Designing an antibody against an RsaL-like helix-turn-helix protein

The surface this antibody covers is polar and rich in arginine, formed by helices and an adjoining loop. It belongs to the RsaL-like HTH domain-containing protein from Pseudogulbenkiania sp. All structures and binding effects described here are model predictions, not experimental findings.

The target sequence: MSDQHQHRRTLFVAGDMRALRRSMGLNQADFWGAVSITQSAGSRYESGRRTPQPILELVRLIHVEGIKLAQLQREHVLEEMREAA

The starting antibody Fv: VH: DVQLQESGPSLVKPSQTLSLTCSVTGDSITGDSWSWIRKFPGNRLEYMGYVRHSGNIYYNPSLKSRISITRDTSKNQYYLDLNSVTTEDTATYYCANYGGDYWGQGTLVTVSA VL: DIVLTQSPATLSVTPGNSVSLSCRASQSVSDDLHWYQQKSHESPRLLIKFASQLESGIPSRFSGSGSGTDFTLSINSVETEDFGMYFCQQSLTKLVTFGGGTKLEIK

Here is the predicted structure of the unmutated complex.
């Protein structure tokens, strides 16, 4: 668990998105799709194209840190913020 | 529309330095990784080296003492220097992005006395 | 160094027939294997990336398969524009290497 998490962090810090994806057993469509990136764009990032910083941050949050975007209750959180204001 | 164009001499004498320029248009060179590749007579391809978007460089070990790859981001160009050439360095030289999506037309360089 | 061995060295085919080109790696390259076409007096053209990913603009009669050490480029119903050299390339290691090529020629 912590070893696998540390391994993913190591690959991410090295900038090795392909190795990170492979360590997770994901194909390109699933890995990049989780951060709203097409398979073809992801293939270019894995082939030496610079990955834009916002996309790198999403990869870190979702794939390295394990945040589940699809499980966030975005509408509920926004309503609570308005009521607290 | 990304385009690459090699430029430099077509004839170089043995022991001299072969210097080539790749001019990139349609995209910034800081957004990709860039390679030099050569094709010898007889259709053998050799990957000479590349510079990553980060600025990190890799050289083929068979060329490591003789090769230099540099870039000038203000001119959107990257360069090959190959020192101490021999007739064995006669080849068509290509610039390309590392992923292989874009290639220059290639330039034939002949090393001859 | 990872050596890529392509076979056959020359493949003669009548247009309309299908062919398969082989690339074998001296050690596993996972799926970091790519296929290029090069016609006479042209630059290489990327066909297949990562063993099986057809590049944009490449006709669907081209396909790639394999992983590890054994890879195949298939051309379904060869057309006259397909004749030329085909190279495989691995990018698993920092030292990128090419295969020796297969010449596809008209029978």
């Amino acid at each position: 668990m912590s070893d696998q998490h540390q391994h993913r962090r190591t690959l991410f810090v090295a900038g090795d998105m392909r190795a990170l994806r492979r360590s997770m057993g994901l194909n390109q469509a699933d890995f990049w799709g989780a951060v709203s990136i097409t398979q073809s764009a992801g293939s270019r990032y894995e082939s030496g194209r610079r990955t834009p910083q916002p996309i790198l941050e999403l990869v870190r949050l979702i794939h390295v840190e394990g945040i589940k975007l699809a499980q966030l209750q975005r509408e509920h959180v926004l309503e609570e913020m308005r009521e607290a204001a | 529309d990304v385009q690459l164009q090699e430029s430099g001499p077509s004839l170089v004498k043995p022991s001299q330095t072969l210097s080539l320029t790749c001019s990139v248009t349609g995209d910034s060179i800081t957004g990709d990784s860039w390679s030099w590749i050569r094709k010898f007579p007889g259709n053998r391809l050799e990957y000479m080296g590349y510079v990553r978007h980060s600025g990190n460089i890799y050289y083929n070990p068979s060329l490591k003492s003789r090769i230099s790859i540099t870039r000038d981001t203000s001119k959107n160009q990257y360069y090959l220097d190959l020192n101490s050439v021999t007739t064995e360095d006669t080849a068509t030289y290509y610039c390309a992005n590392y992923g292989g999506d874009y290639w220059g037309q290639g330039t034939l360089v002949t090393v001859s006395a | 160094d990872i050596v890529l061995t392509q076979s056959p060295a020359t493949l003669s085919v009548t247009p309309g027939n299908s062919v398969s080109l082989s690339c074998r790696a001296s050690q596993s390259v996972s799926d970091d294997l790519h296929w290029y076409q090069q016609k006479s007096h042209e630059s290489p053209r990327l066909l297949i990336k990562f063993a099986s990913q057809l590049e944009s603009g490449i006709p669907s009669r081209f396909s790639g398969s394999g992983s590890g050490t054994d890879f195949t480029l298939s051309i379904n119903s060869v057309e006259t524009e397909d004749f030329g050299m085909y190279f495989c390339q691995q990018s698993l290691t920092k030292l990128v290497t090419f295969g020796g090529g297969t010449k596809l020629e008209i029978k």

Antibody residues carry a VH or VL label, and numbering runs sequentially along each chain. Each mutant is made from, and compared with, the best design so far, called the parent.

In which direction does VH D32L shift affinity? Sharply downward, by prediction. VH Asp32, in CDR-H1, lies against target Arg49 and forms a salt bridge with it. Leucine is similarly branched but uncharged, and the mutant has no reliable modelled position on the target. A hydrophobic side chain seems a poor partner for this arginine.

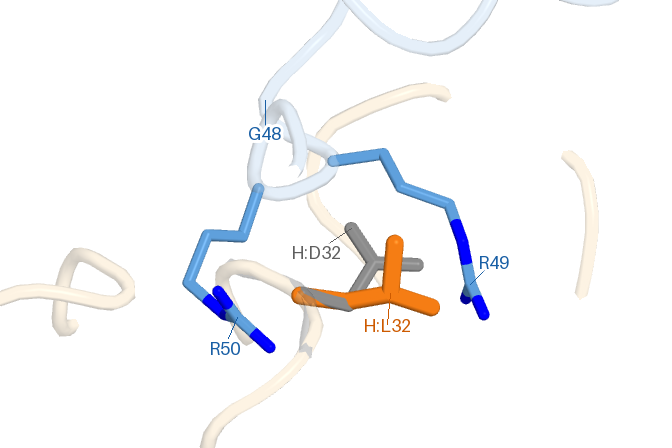
VH D32L overlaid on the parent's pose, with the old side chain gray, the new one orange, and target Gly48, Arg49 and Arg50 blue. The close-ups each come from a single predicted structure, whose polar contacts are dashed; only those that persist from model to model count as bonds in the text.

Is VH D32G likely to hurt the interaction? Yes, it is predicted to hurt badly. Glycine removes the side chain that meets target Arg49, and no convincing complex emerges. Since glycine adds no bulk, the missing charge is a likelier cause than crowding.

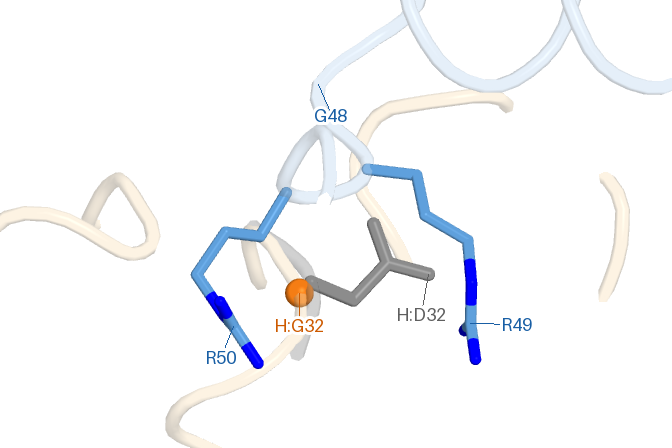
VH D32G overlaid on the parent's pose beside target Gly48, Arg49 and Arg50.

True or false: combining VH D32Q, VH H53Y and VL K49N changes binding very little? False; predicted binding deteriorates greatly. In the parent, VH His53 in CDR-H2 rests on target Arg50, and framework residue VL Lys49 grazes target Ser43 and Ser47. The mutant cannot be placed with confidence. Losing the charge of VH Asp32 could be enough, but the mutations cannot be judged separately.

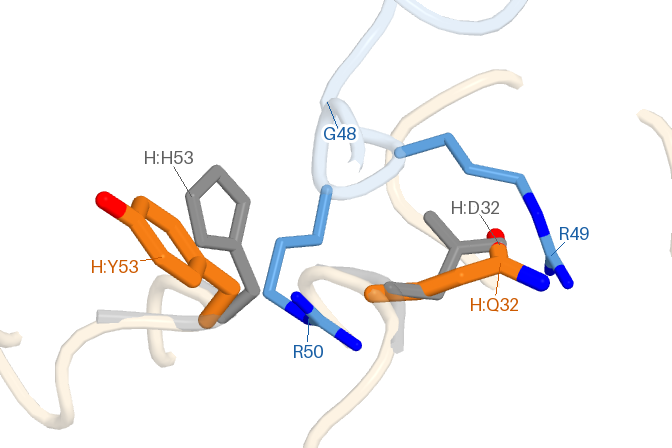
VH H53Y and D32Q overlaid on the parent's pose near target Gly48, Arg49 and Arg50.

Does VH G31Q make the antibody bind better? Yes, predicted binding goes up. This CDR-H1 position keeps its backbone hydrogen bond to the backbone of target Arg50 and gains a backbone hydrogen bond to Arg49. Glutamine is less flexible in its main chain than glycine and may steady the loop, though no contact shows a role for its side chain. This mutant becomes the parent.

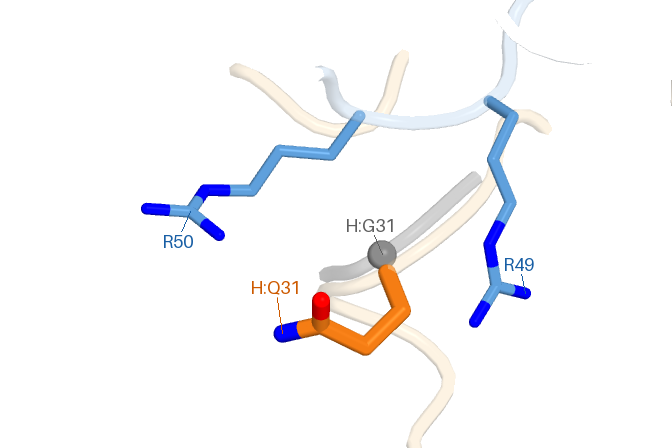
VH G31Q beside target Arg49 and Arg50.

Is the interaction likely to be reinforced by VH Q31S? No, it is predicted to be undermined. Serine makes the same backbone hydrogen bonds to target Arg49 and Arg50, so the contacts do not explain the drop. Glutamine apparently offers something beyond those bonds, and it stays.

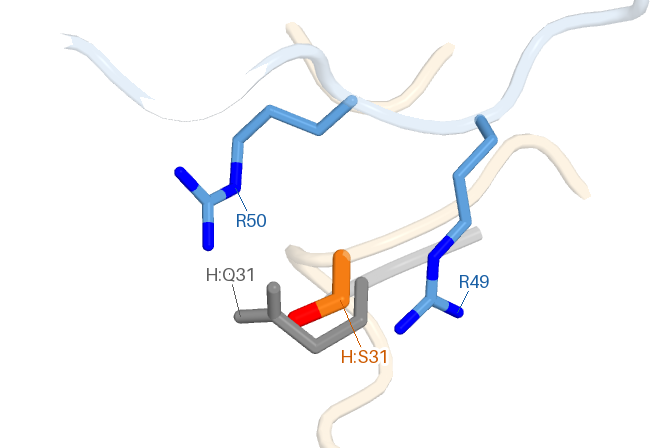
VH Q31S beside target Arg49 and Arg50.

Does VH S33P help, hurt or make no difference? It hurts predicted binding severely. VH Ser33, in CDR-H1, hydrogen bonds to the backbone of target Gly48 through its own backbone and its hydroxyl. Proline has neither an amide hydrogen nor a hydroxyl and merely rests against Gly48, which probably explains the loss. Other contacts shift, and a new salt bridge from VH Asp101 to target Arg44 does not compensate.

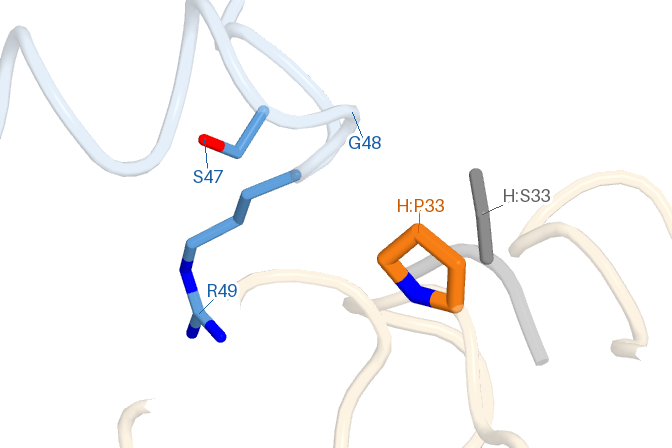
VH S33P with target Ser47, Gly48 and Arg49.

Which way does VL D32Y move affinity? Downward, the model predicts. VL Asp32, in CDR-L1, forms salt bridges with target Arg18 and Arg22. Tyrosine preserves the packing against Arg18 but cannot pair with these charges, the likely cost. Elsewhere, VL Phe50 leaves target Ser43 and VH Gln31 loses its bond to Arg49.

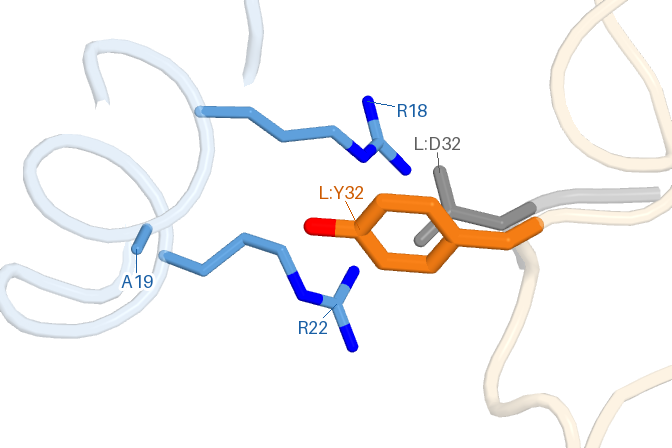
VL D32Y with target Arg18, Ala19 and Arg22.

Would VL Q53T harm the interaction? No, predicted binding stays about the same. VL Gln53, in CDR-L2, hydrogen bonds to target Gln28, Gln39 and Ser43, while the shorter threonine only brushes the glutamines. Those bonds may be worth little because water can satisfy the same groups. The parent keeps its glutamine.

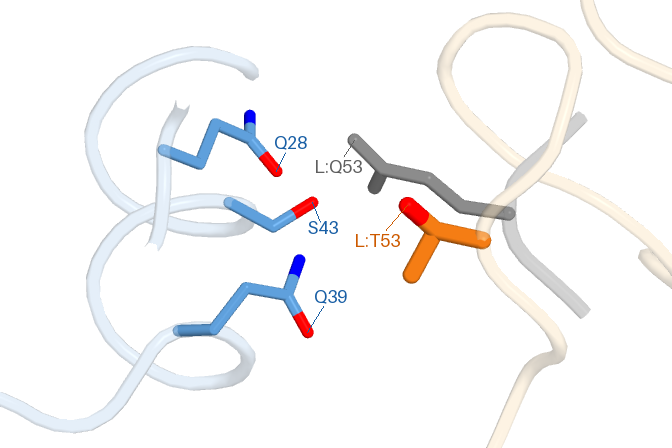
VL Q53T with target Gln28, Gln39 and Ser43.

Is it true that VH Y98D has little effect on binding? True, according to the prediction. VH Tyr98, in CDR-H3, leans on target Ser47, which aspartate hardly reaches. Meanwhile VH Gln31 gains a hydrogen bond to target Arg50, and VL Gln53 loses its bond to Ser43. The ring appears dispensable, but the added acid brings no advantage and is not kept.

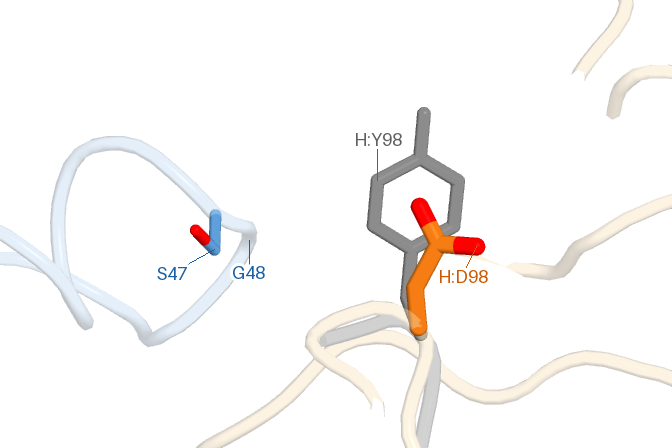
VH Y98D near target Ser47 and Gly48.

Do VH D101Y, VL E55Q and VL L92Y together improve binding? Yes, computed binding rises. VH Asp101, in CDR-H3, has no lasting target contact, whereas tyrosine settles against target Arg44. VL position 55, in CDR-L2, still makes no steady contact, and VL position 92, in CDR-L3, still only skims target Arg22. Aromatic rings pack well against arginine's flat guanidinium group, so the new contact is a plausible contributor, but no mutant isolates it. All three mutations carry forward.

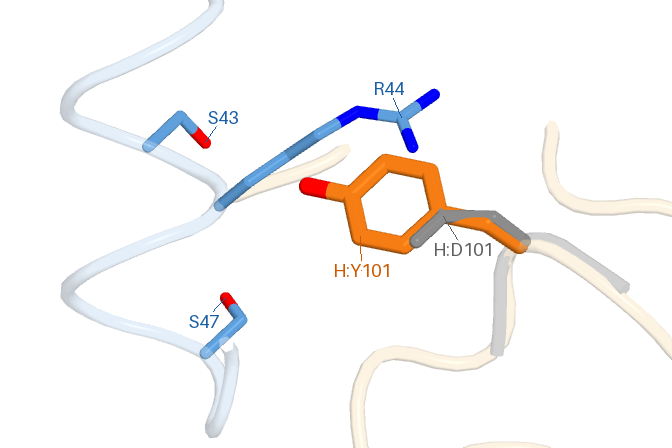
VH D101Y with target Ser43, Arg44 and Ser47.

Are VH D32V, G99L and Y101F likely to strengthen the interaction? No, they are predicted to weaken it greatly, leaving no dependable model of the complex. Valine removes the charge facing target Arg49. Leucine adds bulk where VH Gly99, in CDR-H3, bonds to the backbone of target Ser47, and phenylalanine drops the hydroxyl from the ring beside Arg44. Earlier mutants make VH D32V a suspect, though the others may share the blame.

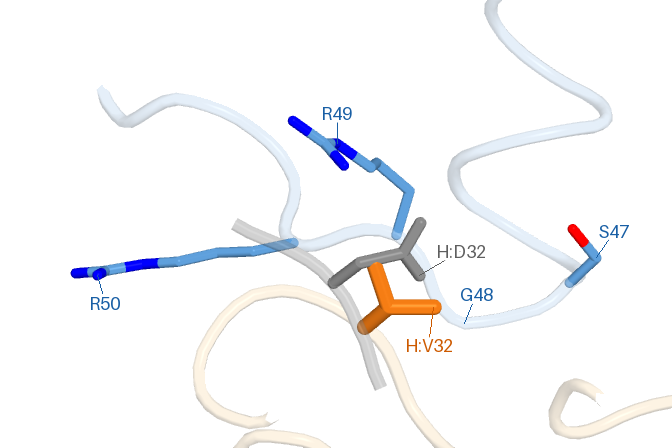
VH D32V with target Ser47, Gly48, Arg49 and Arg50.

Is VL S30R helpful, harmful or neutral? Helpful, in the prediction. VL Ser30, in CDR-L1, scarcely meets target Arg22, while arginine packs against it despite their like charges. The backbone of VL Tyr92 also gains a hydrogen bond to target Arg18. Arginines can stack, and neighbouring VL Asp31 and Asp32 may soften the repulsion. This mutant is the new parent.

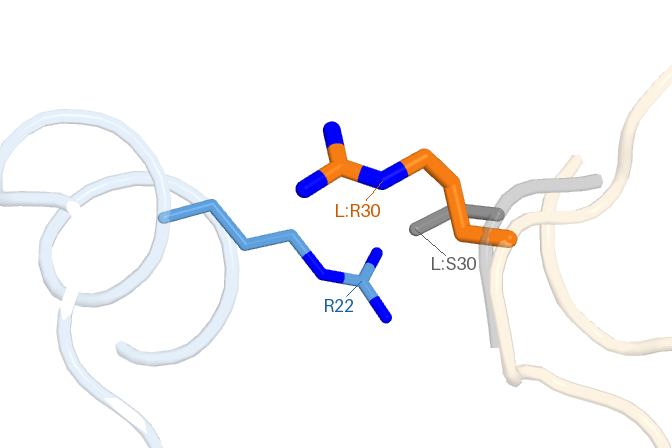
VL S30R beside target Arg22.

Where does VH D27T send affinity? Steeply downward, by the model's account. VH Asp27, in CDR-H1, forms a salt bridge with target Arg49, and with neutral threonine no trustworthy binding arrangement is found. VH Asp32 alone seems insufficient to hold that arginine.

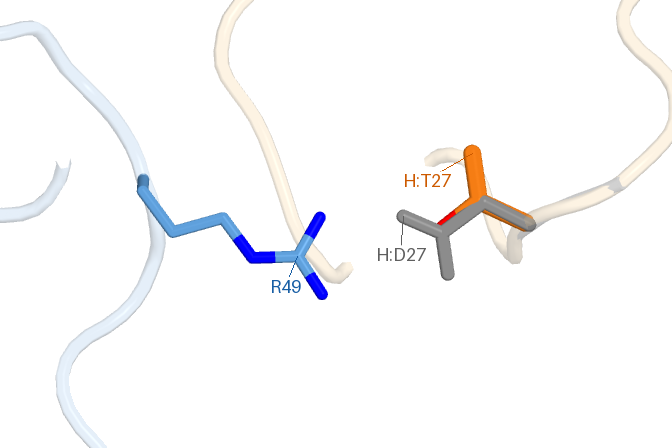
VH D27T overlaid on the parent's pose beside target Arg49.

Is VL D32Y likely to hurt in the current parent? Yes, and the predicted loss is now large. Tyrosine again removes the acid paired with target Arg18 and Arg22, and this time the antibody's placement is uncertain. That acid may matter more with VL Arg30 nearby, although the parent has changed in other ways too.

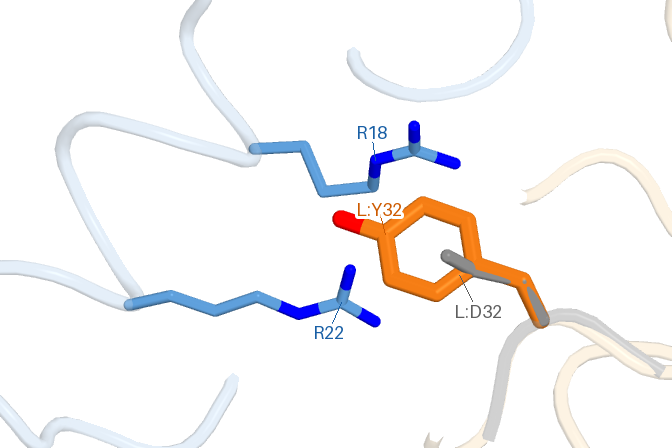
VL D32Y overlaid on the parent's pose near target Arg18 and Arg22.

True or false: VH S33V leaves binding much as it is? False; modelled binding falls a long way. Valine still touches target Gly48 but loses serine's hydrogen bonds to it, and VH Asp32 loses its hold on target Arg49. As with proline, packing alone appears unable to replace the polar fit to the target's backbone.

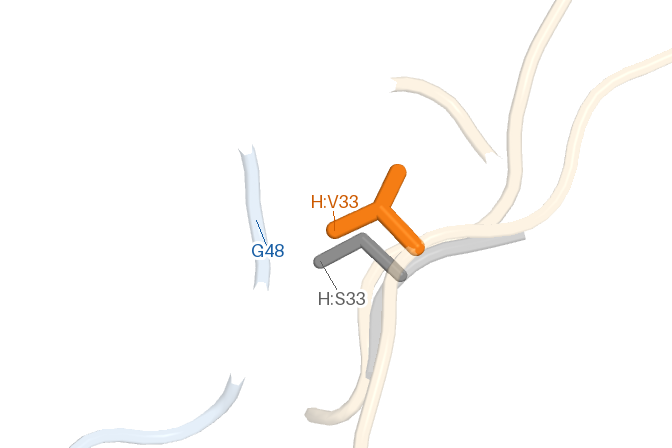
VH S33V beside target Gly48.

Does the antibody bind better with VH D32N? No, it is predicted to bind worse. Asparagine still lies against target Arg49 but forms no salt bridge, and VL contacts around target Arg18 rearrange. The drop is milder than with leucine or glycine in the starting design, suggesting that a similar polar shape recovers part of what aspartate provides.

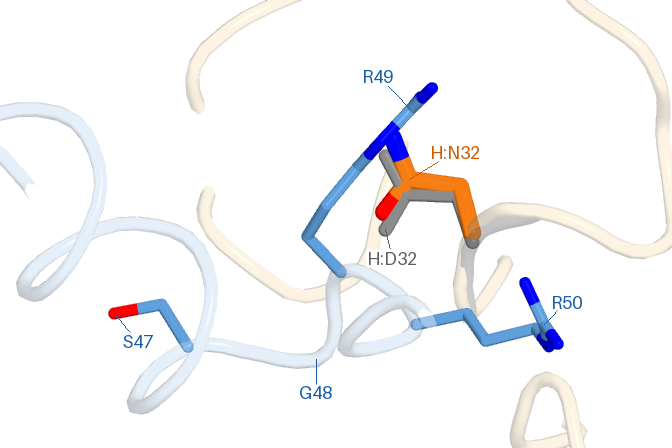
VH D32N with target Ser47, Gly48, Arg49 and Arg50.

Should VH G99L reinforce the interaction? No, it is expected to undermine it badly. Leucine packs against target Ser47 but loses glycine's backbone hydrogen bond to it. Hydrogen bonds also vanish from VH Tyr102 to target Arg44, VL Lys49 to Ser47, and VL Gln53 to Ser43. The side chain probably prevents the close approach that glycine allows.

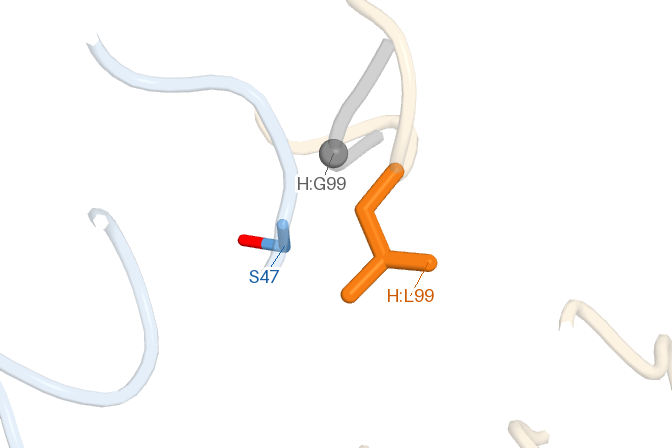
VH G99L beside target Ser47.

How does VH D27Y rate: a help, a hindrance or neutral? A major hindrance to predicted binding. The salt bridge to target Arg49 disappears, and the antibody adopts a different pose in which tyrosine just grazes target His7. Together with the threonine mutant, this points to a need for negative charge here.

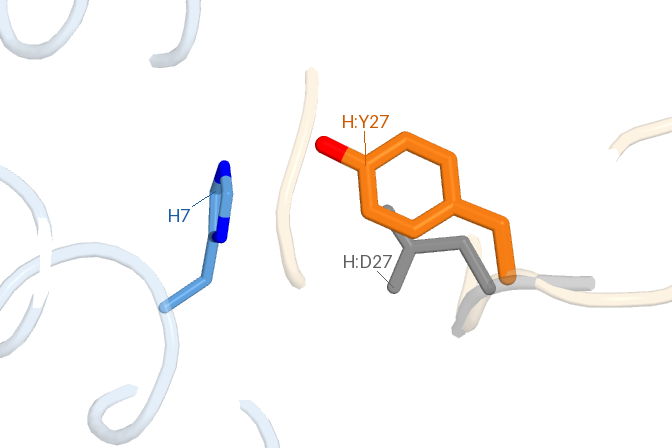
VH D27Y near target His7, with the parent overlaid on the mutant's pose.

The best design overall carries VH G31Q and D101Y with VL S30R, E55Q and L92Y. It is predicted to bind far better than the starting antibody, and its interface is modelled with confidence.

Its sequence: VH: DVQLQESGPSLVKPSQTLSLTCSVTGDSITQDSWSWIRKFPGNRLEYMGYVRHSGNIYYNPSLKSRISITRDTSKNQYYLDLNSVTTEDTATYYCANYGGYYWGQGTLVTVSA VL: DIVLTQSPATLSVTPGNSVSLSCRASQSVRDDLHWYQQKSHESPRLLIKFASQLQSGIPSRFSGSGSGTDFTLSINSVETEDFGMYFCQQSYTKLVTFGGGTKLEIK

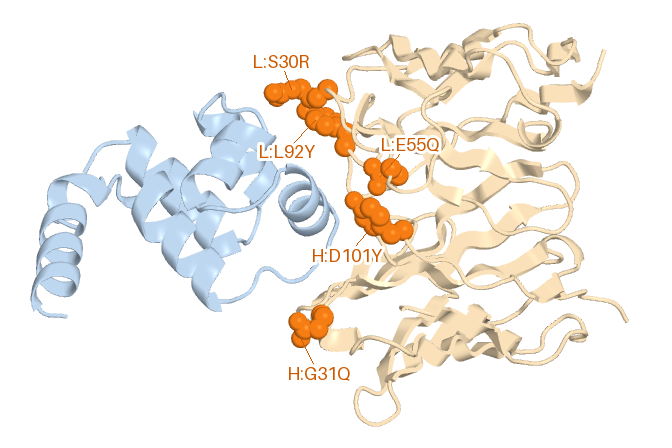
The whole final complex, with the target pale blue, the antibody pale orange, and side chains that differ from the start as orange spheres.

What does this target want from a binder? The predictions favor well-placed acids: VH Asp27 and Asp32 facing target Arg49, and VL Asp32 facing target Arg18 and Arg22. Every neutral replacement tried at these positions lowers predicted binding. They also favor small residues that hydrogen bond to the target's backbone, namely VH Ser33 against Gly48 and VH Gly99 against Ser47.

Around that core, the predictions favor glutamine at VH position 31 and arginine at VL position 30. An aromatic ring at VH position 101, against target Arg44, looks useful too, though it arrives with other mutations. VH position 98 and VL position 53 tolerate the replacements tried. The changes to avoid are neutralizing the paired aspartates and putting hydrophobic side chains where the antibody meets the target's backbone.